# Side-chain substitutions in a minibinder for 14-3-3 gamma-1

Target, 14-3-3 protein gamma-1: MVDREQLVQKARLAEQAERYDDMAAAMKSVTELNEALSNEERNLLSVAYKNVVGARRSSWRVISSIEQKTSADGNEKKIEMVRAYREKIEKELETVCQDVLNLLDNFLIKNCGETQHESKVFYLKMKGDYYRYLAEVATGEKRAAVVESSEKSYSEAHEISKEHMQPTHPIRLGLALNYSVFYYEIQNAPEQACHLAKTAFDDAIAELDTLNEDSYKDSTLIMQLLRDNLTLWTSDQQDDEGGEGNN

Starting binder, 65 residues: LREEIKEKFRQIVKFVDDLDRALGHAVFWLKRNGYNQYLKPGALGGDDAHPEFKELLIEIYREVL

In silico complex, binder last:
């Protein structure tokens, strides 16, 4: 049996070597030891799976684009091959997401104590993210189910973060970033997306004095990302009044 | 310039989980920092980078991801 510290060191090496499947497997093993993760270990887990699922998401988009073009060409043999390959990638993506969701439900969220608000927000945000990735590829009732699960997780994280975390906290800001993207891209709800992003940005601006040395670079970057999205999303909406909605 | 952009992408991809959105944020950053020679006129998003520069951004994104 490899001990915990050896597994964490393996994950650090795998990250440097850009071997994210190995990194994820190591941090899955650490998580399954059923002990709370440190901030470093939490970040290693998150980075590992973000890269693993990110590769599948990127591949899925490439093949889906080819599928749309191939459908216009009418070559039935190629159309079937492209569809089958997209479905293969979808199954891999779904397996990765289900692995993460199982770790979150059975170990990470389950083991959060009553006062571990930051960790709980982090993991509930992560749960919202991985259901959102499932929603990107799902259709019909399956899509509706994962969309509902994503929203529920984000909403619970959002409520805890508002009650227990400063508006400048990078985890609270990062949650607002991804939750607003969920509204915009998944729910096709641009007004709700803009409202959430603007509220998060404005609340952080009002409390800039709460920035600390260890996280101010992350917090200010995320605030810029929220503002970028607001600018882009208001220009996409075709203003009938002009100039409103940017901050 | 390439190393400065690479470092900025490292910061962006820490929080942005999508290539297209990350490219868009990089375009906003280029505009804020006066690097307009890499952008189409009136740039607001990732599709607004000139084609050769967009390929460079994608290459850099893959290096930091």
């Amino acid at each position: 049996m490899v001990d915990r510290e050896q597994l964490v060191q393996k994950a650090r090496l795998a990250e440097q070597a850009e071997r994210y499947d190995d990194m994820a497997a190591a941090m899955k093993s650490v998580t399954e030891l059923n002990e709370a993760l440190s901030n470093e270990e939490r970040n290693l887990l998150s980075v590992a799976y973000k890269n693993v699922v990110g590769a599948r998401r990127s591949s899925w988009r490439v093949i889906s684009s080819i599928e749309q073009k191939t459908s216009a060409d009418g070559n039935e043999k190629k159309i079937e091959m492209v569809r089958a390959y997209r479905e293969k990638i979808e199954k891999e993506l779904e397996t990765v997401c289900q692995d993460v969701l199982n770790l979150l439900d059975n170990f990470l969220i389950k083991n959060c104590g009553e006062t571990q608000h930051e960790s709980k927000v982090f993991y509930l945000k992560m749960k919202g993210d991985y259901y959102r990735y499932l929603a990107e590829v799902a259709t019909g009732e399956k899509r509706a189910a994962v969309v509902e699960s994503s929203e529920k997780s984000y909403s619970e994280a959002h409520e805890i973060s508002k009650e227990h975390m400063q508006p400048t906290h990078p985890i609270r800001l990062g949650l607002a970033l991804n939750y607003s993207v969920f509204y915009y891209e998944i729910q096709n709800a641009p007004e709700q997306a803009c409202h959430l992003a603007k509220t998060a940005f404005d609340d952080a601006i009002a409390e800039l004095d709460t920035l600390n040395e260890d996280s101010y670079k992350d917090s200010t970057l995320i605030m810029q990302l929220l503002r970028d999205n607001l600018t882009l999303w208001t220009s996409d909406q075709q203003d009938d009044e002009g100039g409103e909605g940017n901050n | 310039l390439r190393e400065e952009i690479k470092e900025k992408f490292r910061q962006i991809v820490k929080f942005v989980d999508d290539l297209d959105r990350a490219l868009g944020h990089a375009v906003f950053w280029l505009k804020r920092n006066g690097y307009n020679q890499y952008l189409k006129p009136g740039a607001l998003g990732g599709d607004d980078a000139h084609p050769e520069f967009k390929e460079l951004l994608i290459e850099i994104y893959r290096e930091v991801l």

The site lies across the target's helices. It includes a basic group (K50, R57, R61, R132), hydrophobic residues (L221, I222, L225, L232) and several acids (E185, D218, D228, D236). All structures here, and all gains, losses and ties in binding, are computed rather than measured.

Each mutant is compared with the reference, the best design so far, which is initially the starting binder. A substitution is carried forward only if its mutant becomes the reference.

## 1. V16D

Q: Is V16D expected to increase the binder's affinity for the target?

A: No; a large decrease is expected. In a binder loop, V16 rests against target L225. Aspartate loses that contact and only grazes target L177. The likely cost is placing a charge among leucines, which cannot replace the water it sheds.

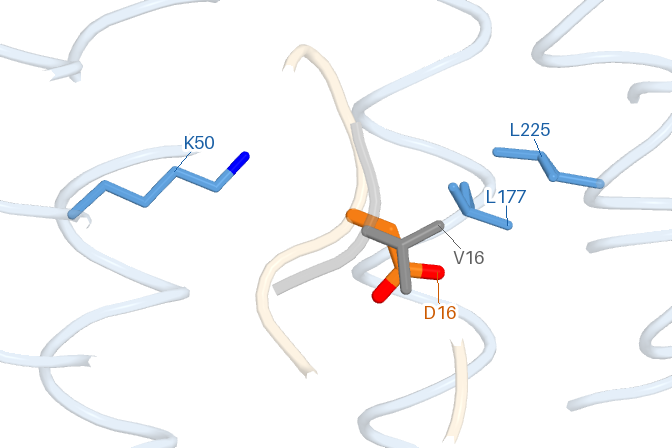
V16D with target K50, L177 and L225; close-ups show the old side chain in gray, the new one in orange and target residues in blue. Only one of the repeated predictions is pictured each time, with dashes for its possible hydrogen bonds; the text follows the consensus of the predictions, so the two can differ.

## 2. Q11Y

Q: Does Q11Y improve, impair or maintain predicted binding?

A: It likely maintains it. Q11, in binder helix 1, just brushes target L221. Tyrosine lies against target K217 and L221 and hydrogen-bonds to D218 and to the backbone of K217 and D218. These bonds may merely replace ones made with water.

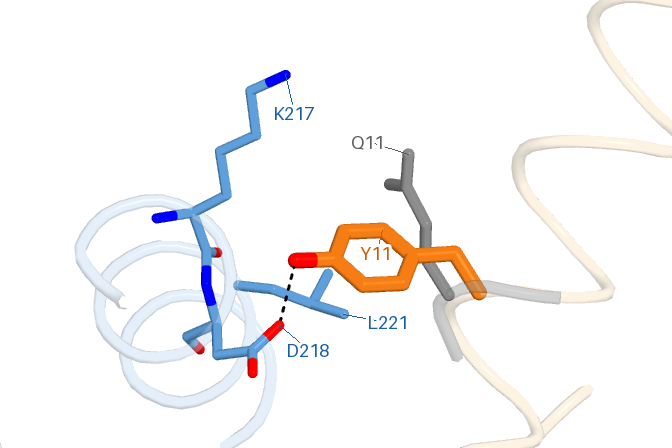
Q11Y with target K217, D218 and L221.

## 3. K14L

Q: What verdict would you give K14L?

A: Neutral; predicted binding is flat. K14, in binder helix 1, forms a salt bridge with target D218. Leucine gives this up, while its backbone hydrogen-bonds to target K50. The exchange may balance out, or the bridge may be worth little.

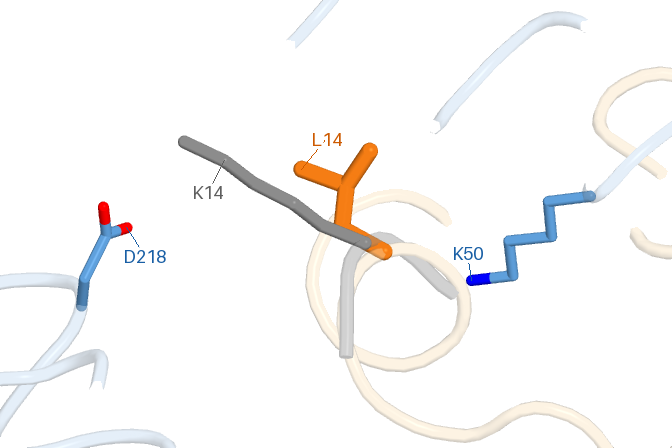
K14L with target K50 and D218.

## 4. Q11R

Q: Is Q11R expected to increase affinity?

A: No; no change is expected. Where the binder's glutamine hardly reaches target L221, arginine leans on it and hydrogen-bonds to the backbone of target K217. As with tyrosine, added contact brings no clear benefit, suggesting that position 11 is peripheral.

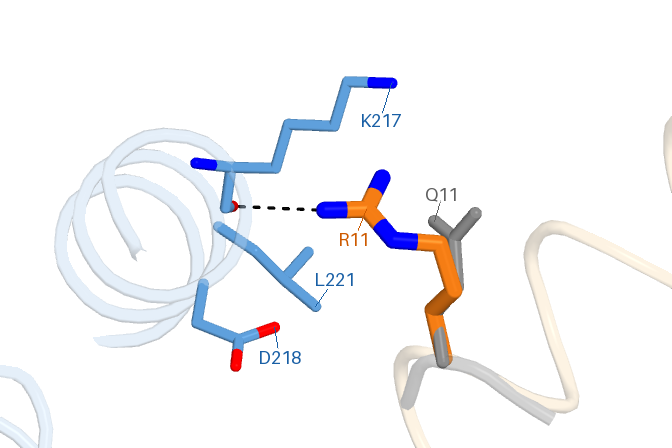
Q11R with target K217, D218 and L221.

## 5. L65N

Q: Would you estimate that L65N improves, impairs or maintains binding?

A: It is predicted to maintain binding. L65, the binder's last residue, only skims target Y20 and N51. Asparagine hydrogen-bonds to target K50 instead. Chain ends are often mobile, which may limit the value of such a bond.

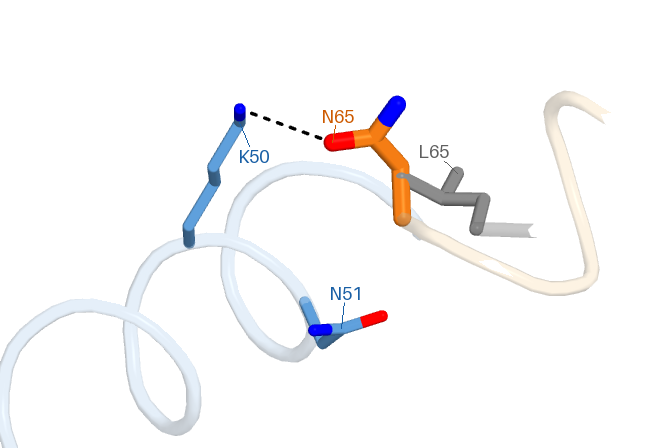
L65N with target K50 and N51.

## 6. H25W

Q: What verdict would you give H25W?

A: Unfavourable; predicted binding falls sharply. H25, in binder helix 2, sits against target L225 and D228 and hydrogen-bonds to D228 and N229. The mutant cannot be placed reliably on the target, so its contacts are unknown. Plausibly, the larger ring cannot fit the space or reproduce histidine's hydrogen bonds.

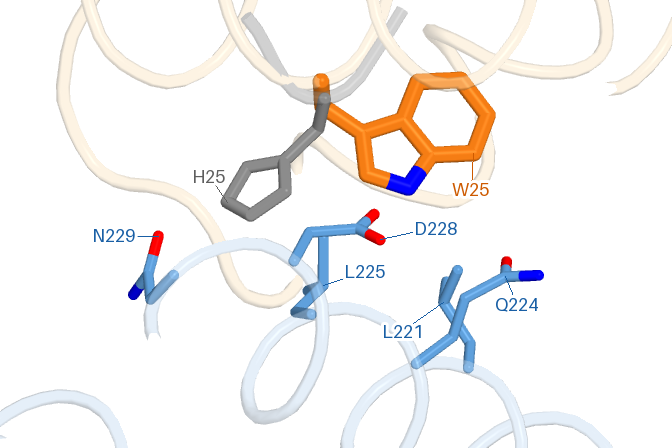
H25W with target L221, Q224, L225, D228 and N229.

## 7. F28N

Q: Is F28N expected to increase affinity?

A: No; about the same affinity is expected. F28, in binder helix 2, covers target D228, T231 and L232. The smaller, polar asparagine keeps only the contact with D228. The ring's wider coverage therefore seems dispensable.

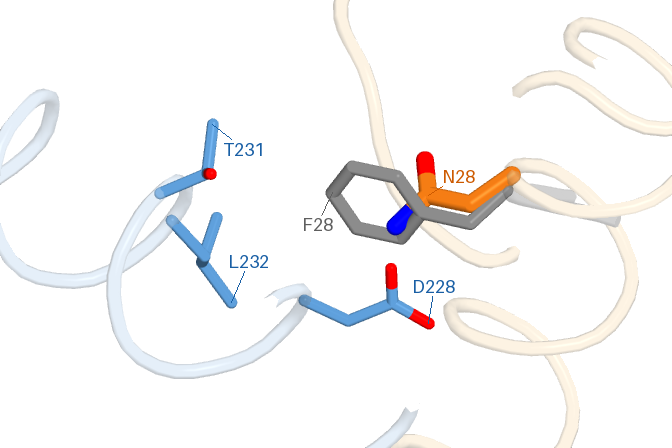
F28N with target D228, T231 and L232.

## 8. F15M

Q: Does F15M improve, impair or maintain predicted binding?

A: It likely maintains it. F15, in binder helix 1, nestles against target D218, L221 and I222. Methionine trades L221 for L225. Nearby, binder K14 loses its bridge to target D218, and binder V16 loses contact with target L225. A flexible hydrophobic side chain apparently stands in for the ring despite this rearrangement.

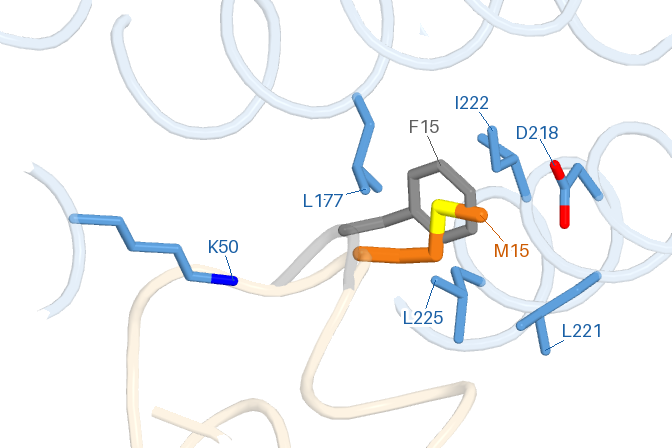
F15M with target K50, L177, D218, L221, I222 and L225.

## 9. V13W

Q: What verdict would you give V13W?

A: Neutral; modelled binding holds level. V13, in binder helix 1, hydrogen-bonds to target K50 through its backbone. Tryptophan keeps that bond and also lies against K50, a contact that seems to add little.

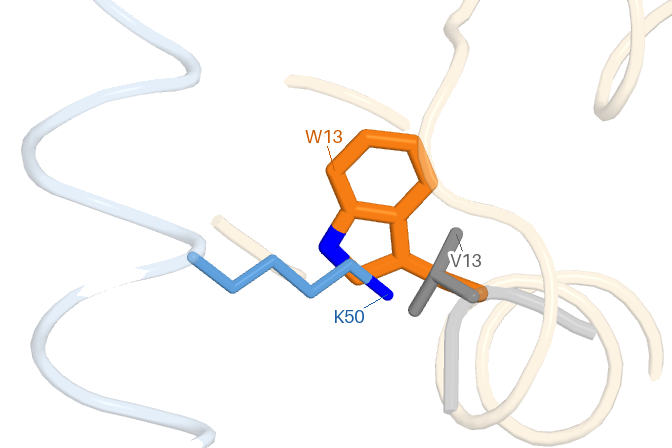
V13W with target K50.

## 10. V13A

Q: Is V13A expected to increase affinity?

A: No; no change is expected. Alanine also preserves the backbone hydrogen bond to target K50. That bond uses no side-chain atoms, which may be why trimming valine is tolerated.

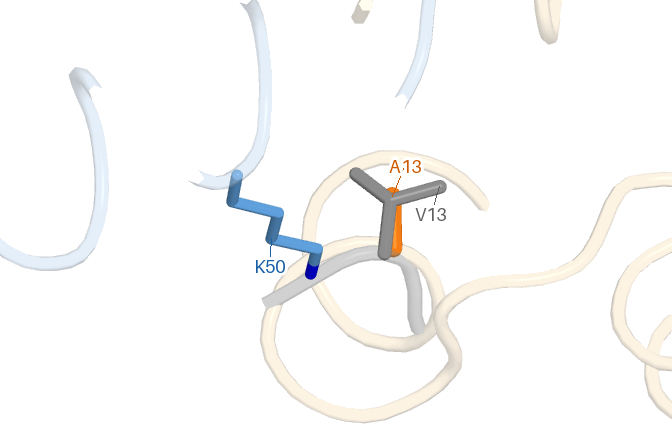
V13A with target K50.

## 11. L19E

Q: Does L19E improve, impair or maintain predicted binding?

A: It likely improves it, and this mutant becomes the reference. At this position in binder helix 2, leucine and glutamate alike make only glancing contact with target R61, so direct contacts do not explain the gain. Longer-range attraction between glutamate and the target's basic group is one possibility.

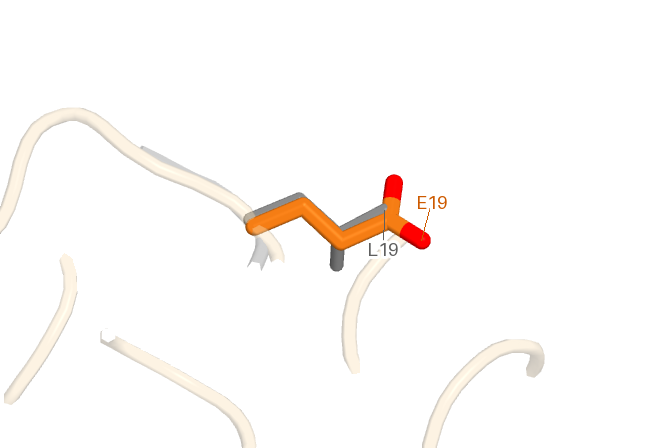
L19E, with no target residue close enough to be drawn.

## 12. G45R

Q: What verdict would you give G45R, added to L19E?

A: Favourable; predicted binding goes up, and the reference now carries both substitutions. G45, in a binder loop, has no lasting contact with the target. Arginine forms a salt bridge with target D236. Its length and positive charge probably let the loop engage an acid that glycine cannot reach.

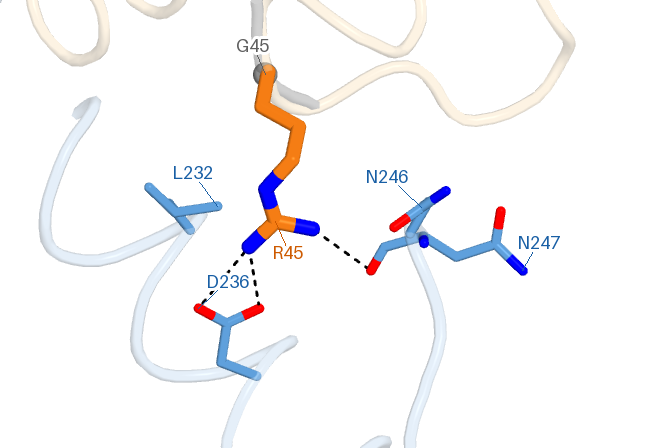
G45R with target L232, D236, N246 and N247.

## 13. R45M

Q: Is R45M expected to increase affinity?

A: No; a decrease is expected, so the binder keeps R45. Methionine settles against target L232 but loses the salt bridge with target D236. It is long and flexible yet uncharged, which suggests that arginine's advantage comes from charge as well as reach.

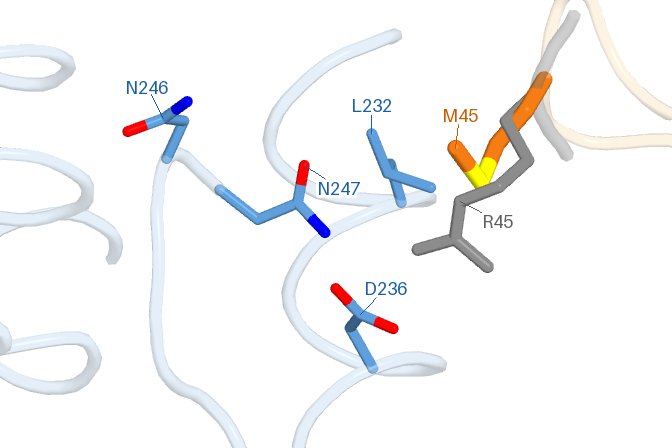
R45M with target L232, D236, N246 and N247.

## 14. V13Y

Q: Would you estimate that V13Y improves, impairs or maintains binding?

A: It is predicted to impair binding severely. The backbone bond to target K50 survives, binder I12 gains contact with target L225, and the backbone of binder V16 now bonds to K50. These contacts do not explain the loss. Bulk alone is also a poor explanation, since tryptophan is tolerated here, although in a reference without L19E and G45R.

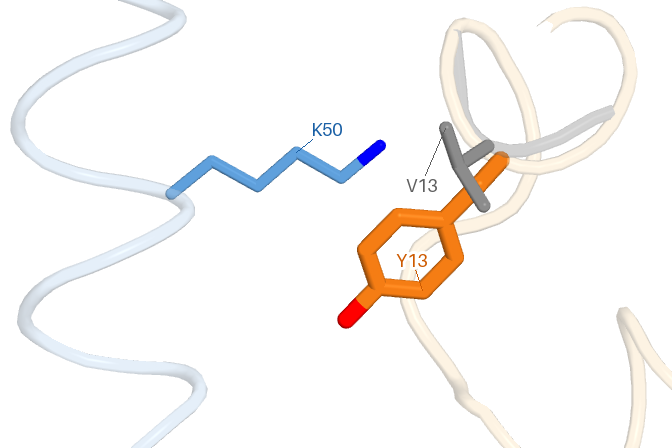
V13Y with target K50.

## 15. D18W

Q: What verdict would you give D18W?

A: Unfavourable; computed binding drops steeply. D18, in a binder loop, forms a salt bridge with target R61. Tryptophan rests against R61 but offers no opposite charge. Losing the ion pair beside the target's basic group is the probable cause, and the added bulk may contribute.

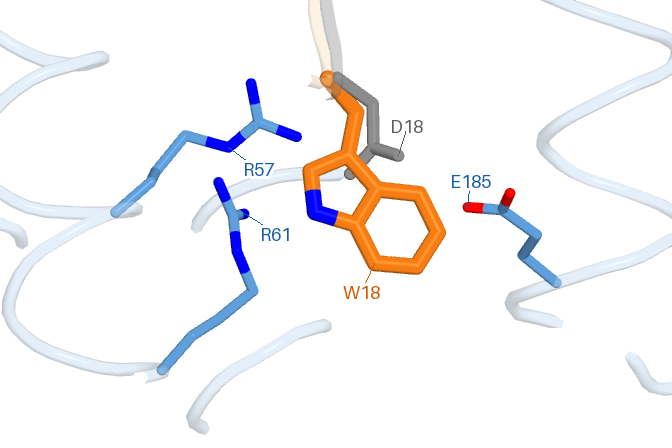
D18W with target R57, R61 and E185.

## The final design

The best design carries L19E and G45R. Its predicted binding is far better than the starting binder's, and its interface is modelled with confidence.

Final binder: LREEIKEKFRQIVKFVDDEDRALGHAVFWLKRNGYNQYLKPGALRGDDAHPEFKELLIEIYREVL

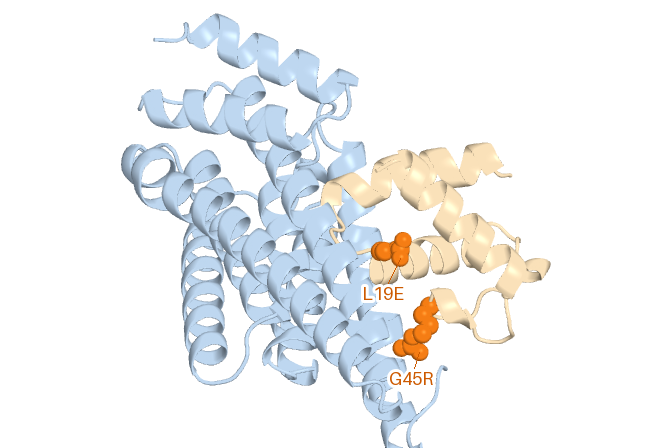
The final complex, with the target in pale blue, the binder in pale orange and the substituted side chains, E19 and R45, as orange spheres.

## What this target wants from a binder

The predictions favour complementary charges: acids at binder positions 18 and 19, near target R61, and arginine at 45, paired with target D236. They also favour hydrophobic valine at binder position 16, against target L225, and histidine at 25, hydrogen-bonded to target D228 and N229. At binder position 15, either phenylalanine or methionine suits the surface around target I222.

The modelled interface also joins binder D17 to target R57, R132 and Y133, binder R21 to target V181 and E185, and binder R32 to target Q224 and D228. These positions are never varied, so their importance is untested.

Binder positions 11, 14, 28 and 65 accept the substitutions tried without clear gain, as does 13 with alanine or tryptophan. The predictions argue against aspartate at 16, tryptophan at 18 or 25, tyrosine at 13, and exchanging the charge at 45 for methionine's hydrophobic contact.